The target is a response regulator receiver domain protein from Bacteriovoracales.

Target sequence: MNILVVDDEKMITDALQLILKNSNNKDKITVSTNGEDAFRRMKETTYDIVVIDINMPEINGLTLVKKIRNEINYTPEILMISGNFTPENVQIASDFNIQYTLAKPFNAQKFLEKIETVKKHLSKVKRAS

Starting minibinder sequence: MSPKEIIYKILELAGFDFDVIRKHRKRIEKVSSKSDVAEAVREILKAEGASEDEVESMVEQAEELYDESQ

A model of the two together, with the target as the first chain:
Amino acid sequence: MNILVVDDEKMITDALQLILKNSNNKDKITVSTNGEDAFRRMKETTYDIVVIDINMPEINGLTLVKKIRNEINYTPEILMISGNFTPENVQIASDFNIQYTLAKPFNAQKFLEKIETVKKHLSKVKRAS
Amino acid sequence: MSPKEIIYKILELAGFDFDVIRKHRKRIEKVSSKSDVAEAVREILKAEGASEDEVESMVEQAEELYDESQ
Repeated sequence: MNILVVDDEKMITDALQLILKNSNNKDKITVSTNGEDAFRRMKETTYDIVVIDINMPEINGLTLVKKIRNEINYTPEILMISGNFTPENVQIASDFNIQYTLAKPFNAQKFLEKIETVKKHLSKVKRAS
Repeated sequence: MSPKEIIYKILELAGFDFDVIRKHRKRIEKVSSKSDVAEAVREILKAEGASEDEVESMVEQAEELYDESQ
């Protein structure tokens, strides 16, 4: 699968990339440290899964999610990460058909469990088509 | 595998939250030598409450990963 990880902290994107590569070496893992670079990459390449930390300081991750759903011509599964899921953030995620969330703090096992849940969903959808 | 990546791998194996990376950022950013990696692993795991046996096991694994990366 082709996976994009978006988080403004380089140390976090480096760690998540390593964990994902070690979990399945056939996956293509791309990282981005800002929403503008992430959006540009999504226009250039089709991703199956996009992991977005919505607590980014320059571009709000929710703004990125809205942009993706409004402007990108394919529909990746989005895993939304936050340290604070307010009722407002949950409603916006629902409005943009974001089914997968992960609360901070989390460890590698919790992250990989969520990724596997998303992958199983994508496998069921592809099998039905 | 870079010295920083060795530490990330060890933290994964030890089951720590990614907030541990942020908490110990300055220490992780400084590592370059084998002894730096071993010291960082030891100090981080001790600070996060790992048992002495787990600390020593993880330090050995970090040193092996470092040696394999050379």

All structures and binding outcomes described here are computational predictions, not measurements.

What happens when Glu12, in the binder's first helix, changes to Lys? The variant ranks worse than the starting design. The change reverses a charge, but neither design can be placed reliably on the target, so there are no contacts to explain the result.

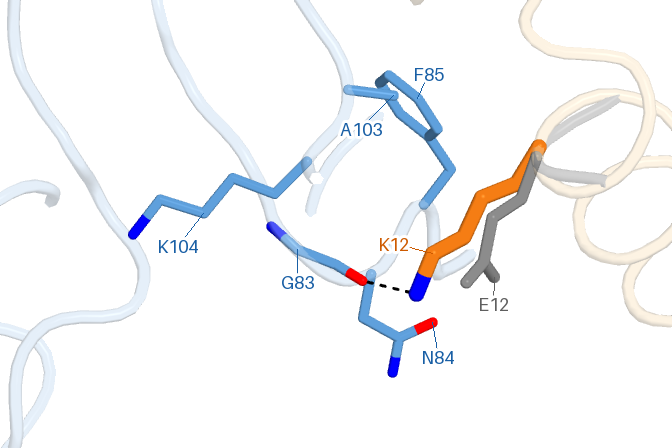
Glu12 to Lys near target Asn84, Phe85 and Lys104, with the old binder laid onto the new pose, the old side chain gray, the new one orange and target residues blue. Here and below, any dashes link polar atoms that lie close in one sampled model; some don't hold up in repeat predictions, and the text doesn't count them.

How does an aromatic ring fare there, with Glu12 to Tyr? It underperforms the start in silico. The negative charge gives way to a broad, neutral side chain, and the binding arrangement remains uncertain.

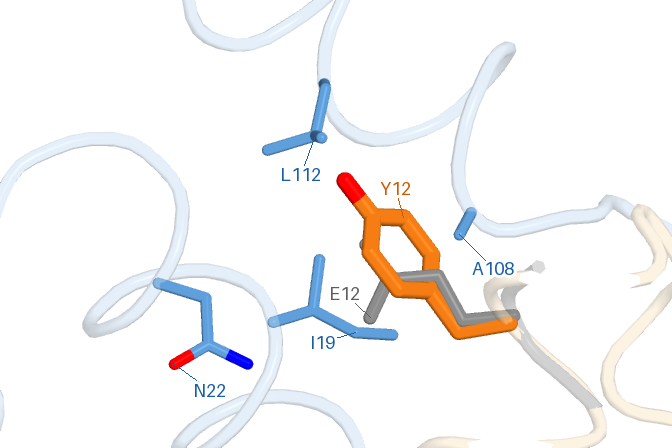
Glu12 to Tyr, with target Ile19, Asn22, Ala108 and Leu112.

What comes of combining Tyr8 to Glu in the first helix, Asp17 to Val in the following loop, and Ile21 to Leu and Arg22 to Gln in the second helix? This variant ranks worse than the start. It has no dependable placement, and no single change can be blamed.

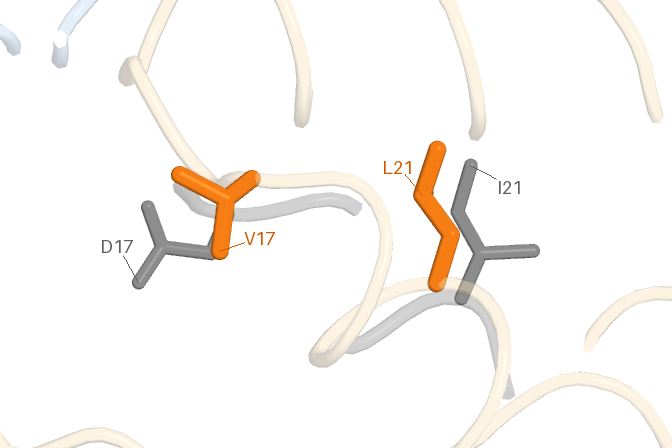
Asp17 to Val and Ile21 to Leu, with the old binder overlaid on the new pose.

Does side chain length matter, as in Glu12 to Asp? The change is predicted to destabilize the complex relative to the start. Asp holds the same charge closer to the backbone, but the model is too uncertain to show what that does at the interface.

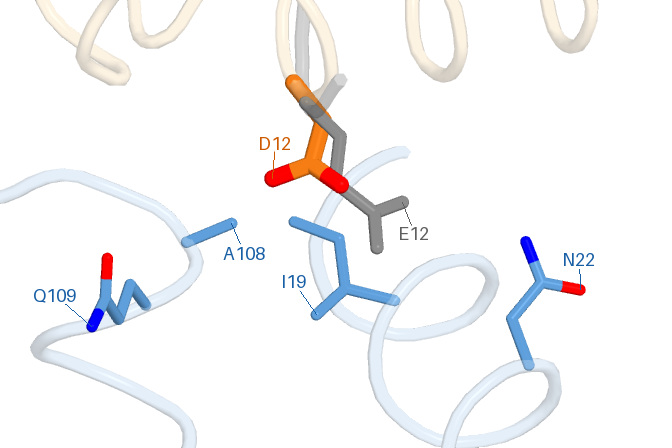
Glu12 to Asp, with target Ile19, Asn22, Ala108 and Gln109.

What about Lys9 to Arg and Glu12 to Ser in the first helix, with Asp19 to Ser and Glu29 to Leu in the second? Together they rank worse than the start. Three acidic side chains disappear, and the binder still finds no well-defined site.

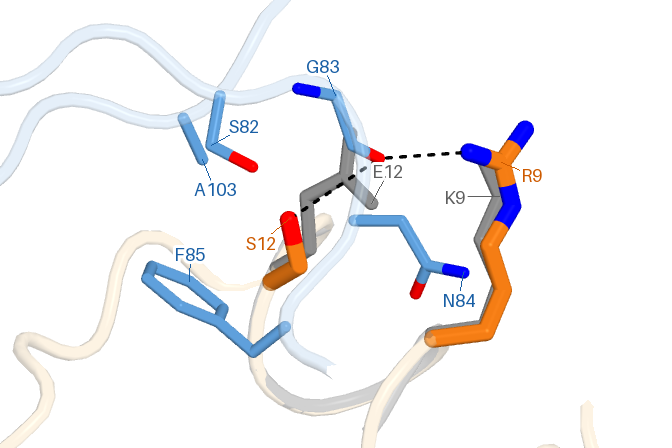
Glu12 to Ser and Lys9 to Arg near target Ser82, Asn84 and Phe85, with the old binder overlaid on the new pose.

How does a charge reversal in the second helix, Asp19 to Lys, compare with the start? It underperforms in silico. With the binder's position unresolved, the loss cannot be traced to any particular charge pairing.

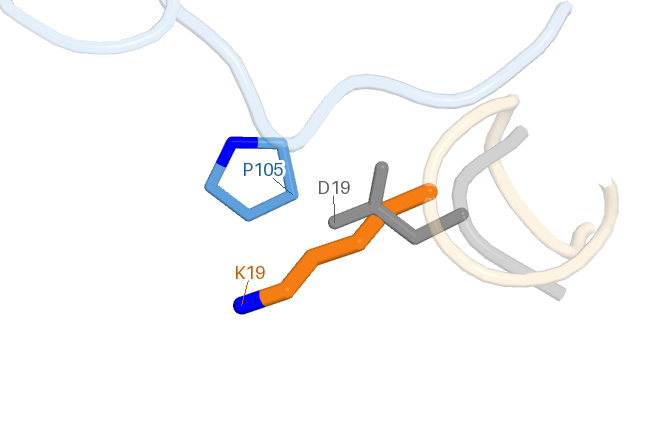
Asp19 to Lys, with target Pro105.

What does the bulkiest side chain do, in Glu12 to Trp? The variant ranks worse than the start. Trp offers a large surface for burial, but no trustworthy interface emerges.

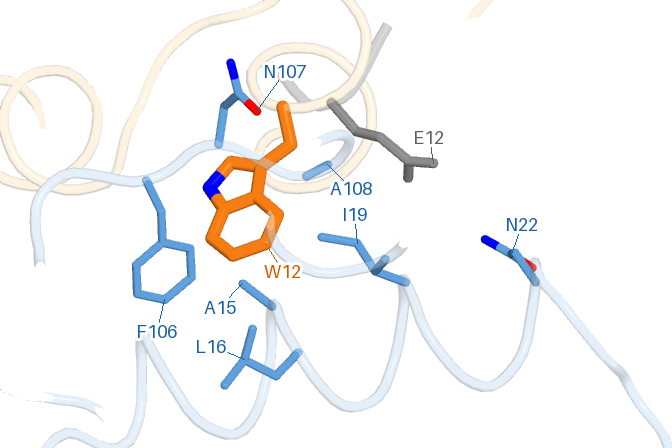
Glu12 to Trp, with target residues including Ala15, Leu16, Ile19 and Phe106.

And Glu12 to Gln, which keeps the shape but drops the charge? It is predicted to destabilize the complex, again without a clear binding arrangement. The starting sequence remains the best design so far.

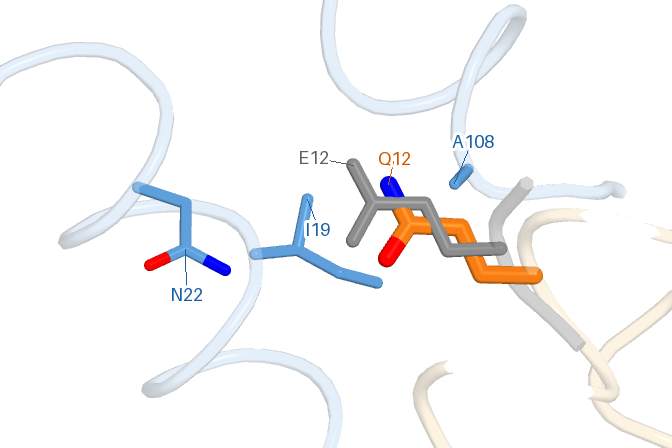
Glu12 to Gln, with target Ile19, Asn22 and Ala108.

What follows from Tyr8 to Leu, in the first helix? The variant ranks better and becomes the best design so far. The previously unplaced binder now has a defined site, with its Leu8 resting against Met11 and Ala15 on a target helix. A compact hydrophobic side chain plausibly fits this nonpolar patch better than a long, hydroxyl-tipped ring. The earlier result with Glu here agrees with that reading, though other changes came with it.

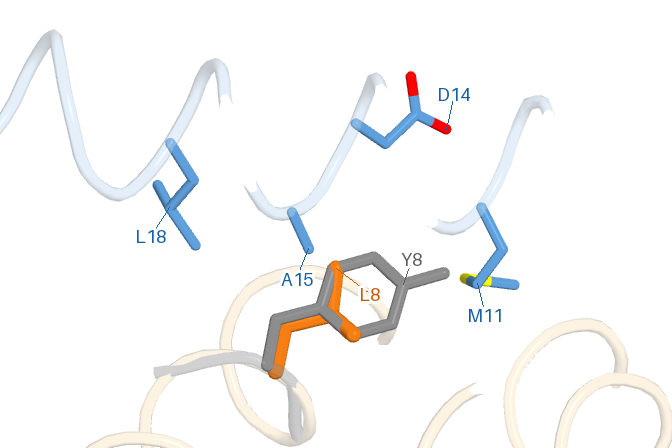
Tyr8 to Leu, with target Met11, Asp14, Ala15 and Leu18.

With Leu8 in place, does Glu56 to Asn in the fourth helix make a difference? The ranking is about the same, and the change is not kept. Neither side chain makes lasting contact with the target, which probably explains why the charge matters little.

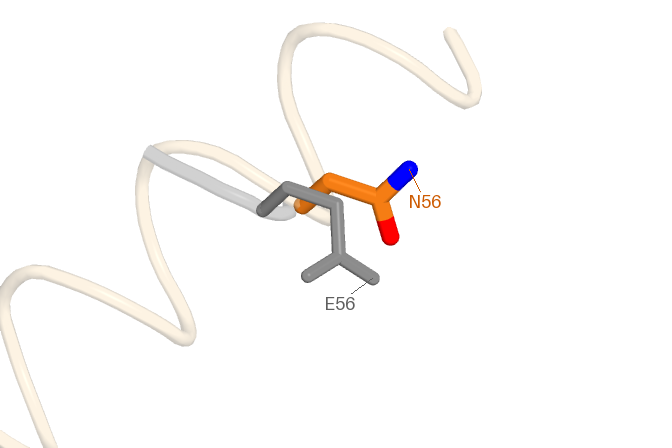
Glu56 to Asn, with no target residue close enough to show.

What is the effect of Phe18 to Met, in the second helix? This variant outperforms the best design so far by a wide margin in silico, and Met18 is carried forward. The old ring lay against target Ile12, Ala15, Leu16, Ile19, Phe106, Asn107 and Ala108. Met keeps the contacts with target Phe106 and Asn107, along with a backbone-to-backbone hydrogen bond to Phe106, while binder Met1 newly meets target Leu18.

Position 18 now touches less of the target, so contacts alone do not explain the gain. One possibility is that the rigid ring crowded this hydrophobic site and flexible Met lets the binder settle more comfortably.

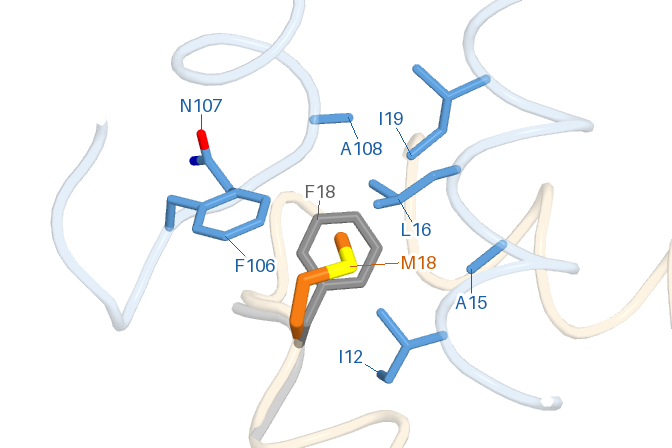
Phe18 to Met, with target residues including Ile12, Leu16, Phe106 and Asn107.

How does the same swap play out in the nearby loop, as Phe16 to Met? It ranks about level with the best design so far and is set aside. Both side chains only graze target Asn107. Binder Ile21 gains a contact with target Ile12, without evident benefit.

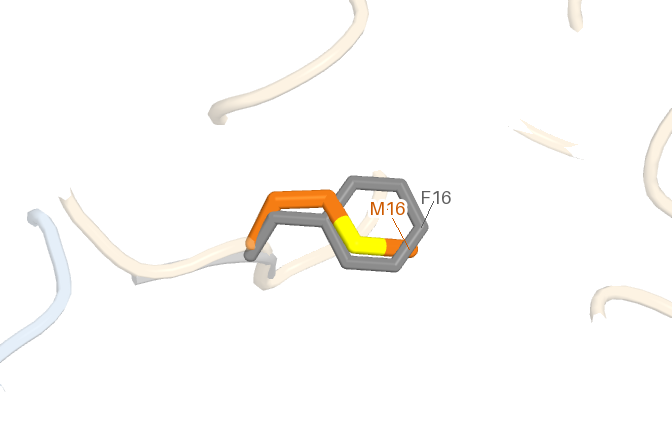
Phe16 to Met, with no target residue close enough to show.

What if Lys9 in the first helix changes to Met? The change is predicted to destabilize the complex, so Lys stays. Either residue just brushes target Leu18 and Asn22, but the variant loses the contact between binder Met1 and target Leu18. A charged side chain may suit this edge position, where a hydrophobic one finds little to bury against.

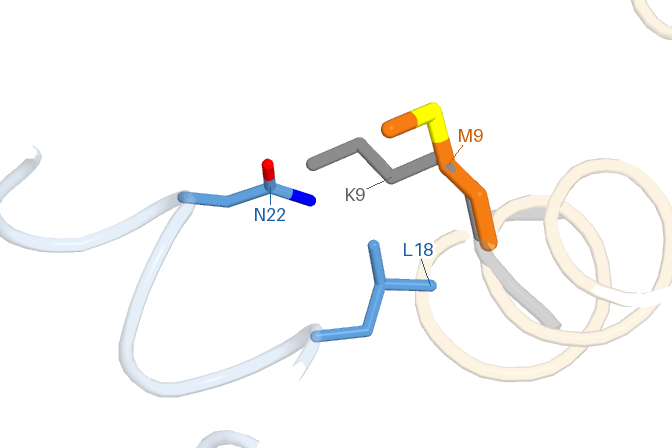
Lys9 to Met, with target Leu18 and Asn22.

Where does the design land with Lys4 to Leu, Glu5 to Lys and Lys9 to Leu in the first helix, plus Glu29 to Gly in the second? It ranks far worse than the best design so far and can no longer be placed reliably. Beforehand, binder Lys4 formed a salt bridge with target Asp14 and lay against Met11, despite the like charge of target Lys10 nearby. Binder Glu5 met target Leu18, and binder Glu29 met target Met11. Losing the salt bridge could be costly, and Gly could loosen the helix, but the effects cannot be separated.

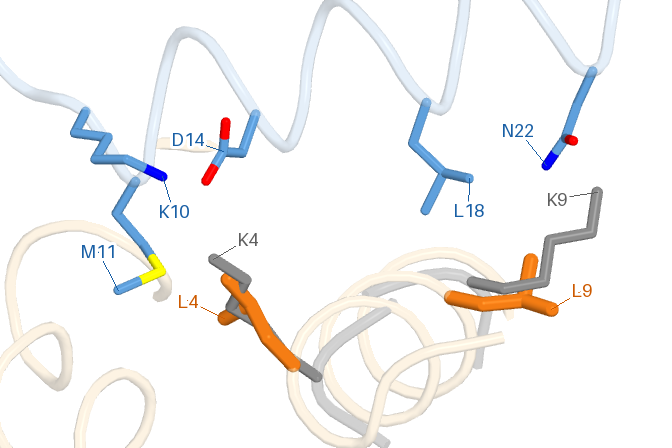
Lys4 to Leu and Lys9 to Leu, with target Lys10, Met11, Asp14, Leu18 and Asn22.

What about Glu29 to Ala alone? It is predicted to stabilize the complex and joins Leu8 and Met18 in the best design so far. Glu pressed against target Met11, whereas Ala hardly reaches it. Along the same helix, binder Ile21 shifts from target Met11 to Ile12, and binder Arg25 takes over from Arg22 in the salt bridge with target Glu9. A small, helix-favoring residue may let this helix seat better, while removing a charge from beside a nonpolar side chain.

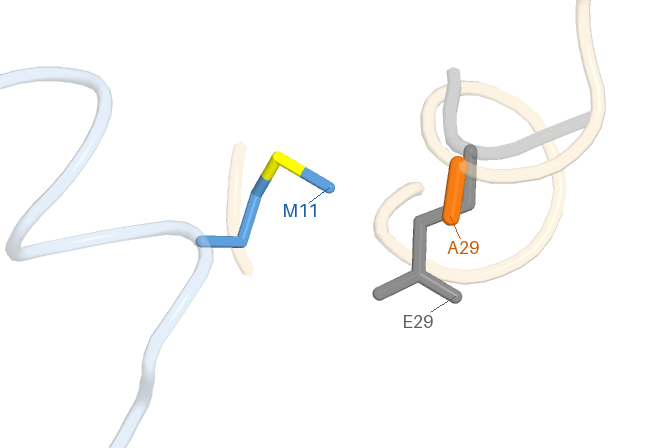
Glu29 to Ala, with target Met11.

How does Lys9 to Met behave now that Ala29 is present? It again ranks worse and is dropped. The glancing contacts with target Leu18 and Asn22 persist, and this time nothing is lost elsewhere. The earlier loss at binder Met1 is therefore unlikely to be the whole explanation, and the contacts leave the cause open.

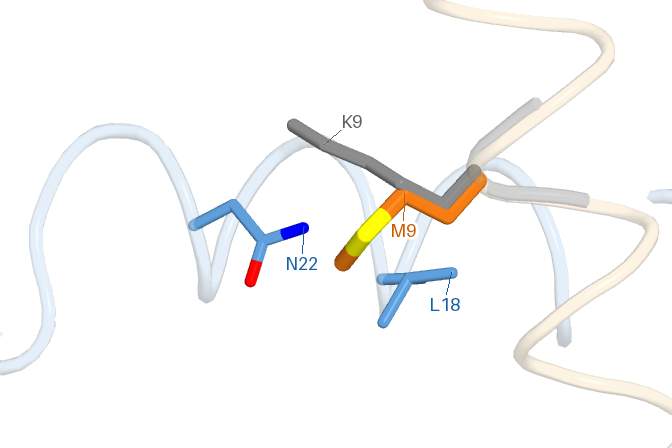
Lys9 to Met, shown beside target Leu18 and Asn22.

Does Ala50 to Val, in a binder loop, move the ranking? It stays essentially unchanged, and Ala is retained. Neither residue engages the target consistently, so the added hydrophobic bulk presumably has nothing there to act on.

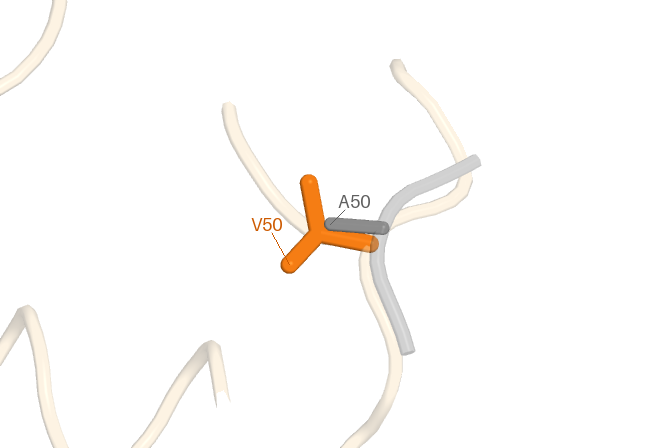
Ala50 to Val, with no target residue close enough to show.

What results from Glu5 to Asn and Glu12 to Ile in the first helix, with Phe16 to Met and Val31 to Ala in loops? The variant outperforms the best design so far in silico, and all four changes are kept. Binder Glu12 lay against target Ala108, whereas the new Ile meets target Ile19, a natural hydrophobic pairing. Binder Asn5 touches target Leu18 more lightly than Glu did, position 16 still skims target Asn107, and position 31 stays clear of the interface.

Elsewhere, binder Arg22 gains a salt bridge with target Asp7, and binder Met18 loses contact with target Asn107. The new hydrophobic pair and salt bridge are plausible contributors, but no one change can take the credit.

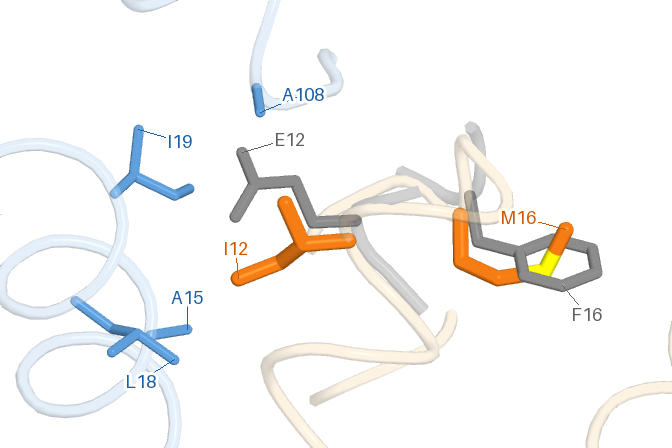
Glu12 to Ile and Phe16 to Met, with target Ala15, Leu18, Ile19 and Ala108.

That variant is the best overall, ranking far better than the start and having a confidently predicted interface. It carries Glu5 to Asn, Tyr8 to Leu, Glu12 to Ile, Phe16 to Met, Phe18 to Met, Glu29 to Ala and Val31 to Ala.

Final sequence: MSPKNIILKILILAGMDMDVIRKHRKRIAKASSKSDVAEAVREILKAEGASEDEVESMVEQAEELYDESQ

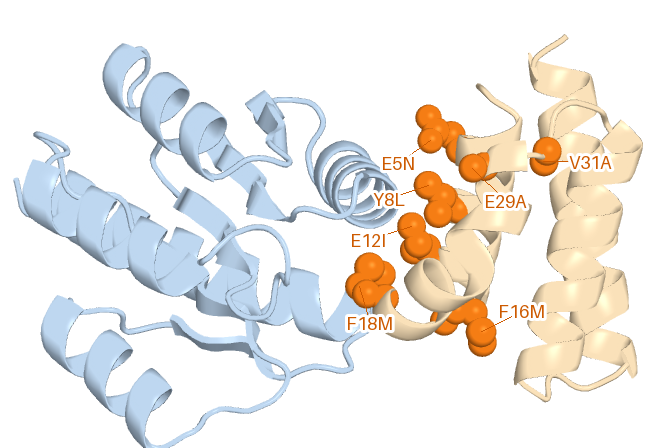
The whole final complex, with the target pale blue, the binder pale orange and side chains that differ from the start as orange spheres.

For this target, the predictions favor medium-sized, nonaromatic hydrophobic side chains facing the helix that bears Met11. Binder Leu8 covers target Met11, Asp14 and Ala15, while binder Met18 lies against target Leu16 and Phe106 and hydrogen bonds to the Phe106 backbone. These two choices, and the small Ala at binder position 29, are each supported by a single change. The binder's Ile12, Ile21 and Ile28 extend the nonpolar surface, meeting the target's Ile19, Ile12 and Met11, respectively.

Around this core, the favored design sets positive side chains against the target's acids: binder Lys4 with Asp14, binder Arg25 with Glu9, and binder Arg22 with Asp7 and Asp53, although target Lys104 is close by. Binder Asp17 and Asp19 rest on the target loop around Pro105.

On the binder, the predictions argue against Tyr at position 8, Phe at 18, Glu at 29 and Met at 9, and suggest caution about changing Lys4 together with its neighbors. Lys at 19 and Lys, Tyr, Asp, Trp or Gln at 12 also rank worse, though only tried before the binder had a defined site. Changes away from the interface, at positions 50 and 56, are predicted to matter little.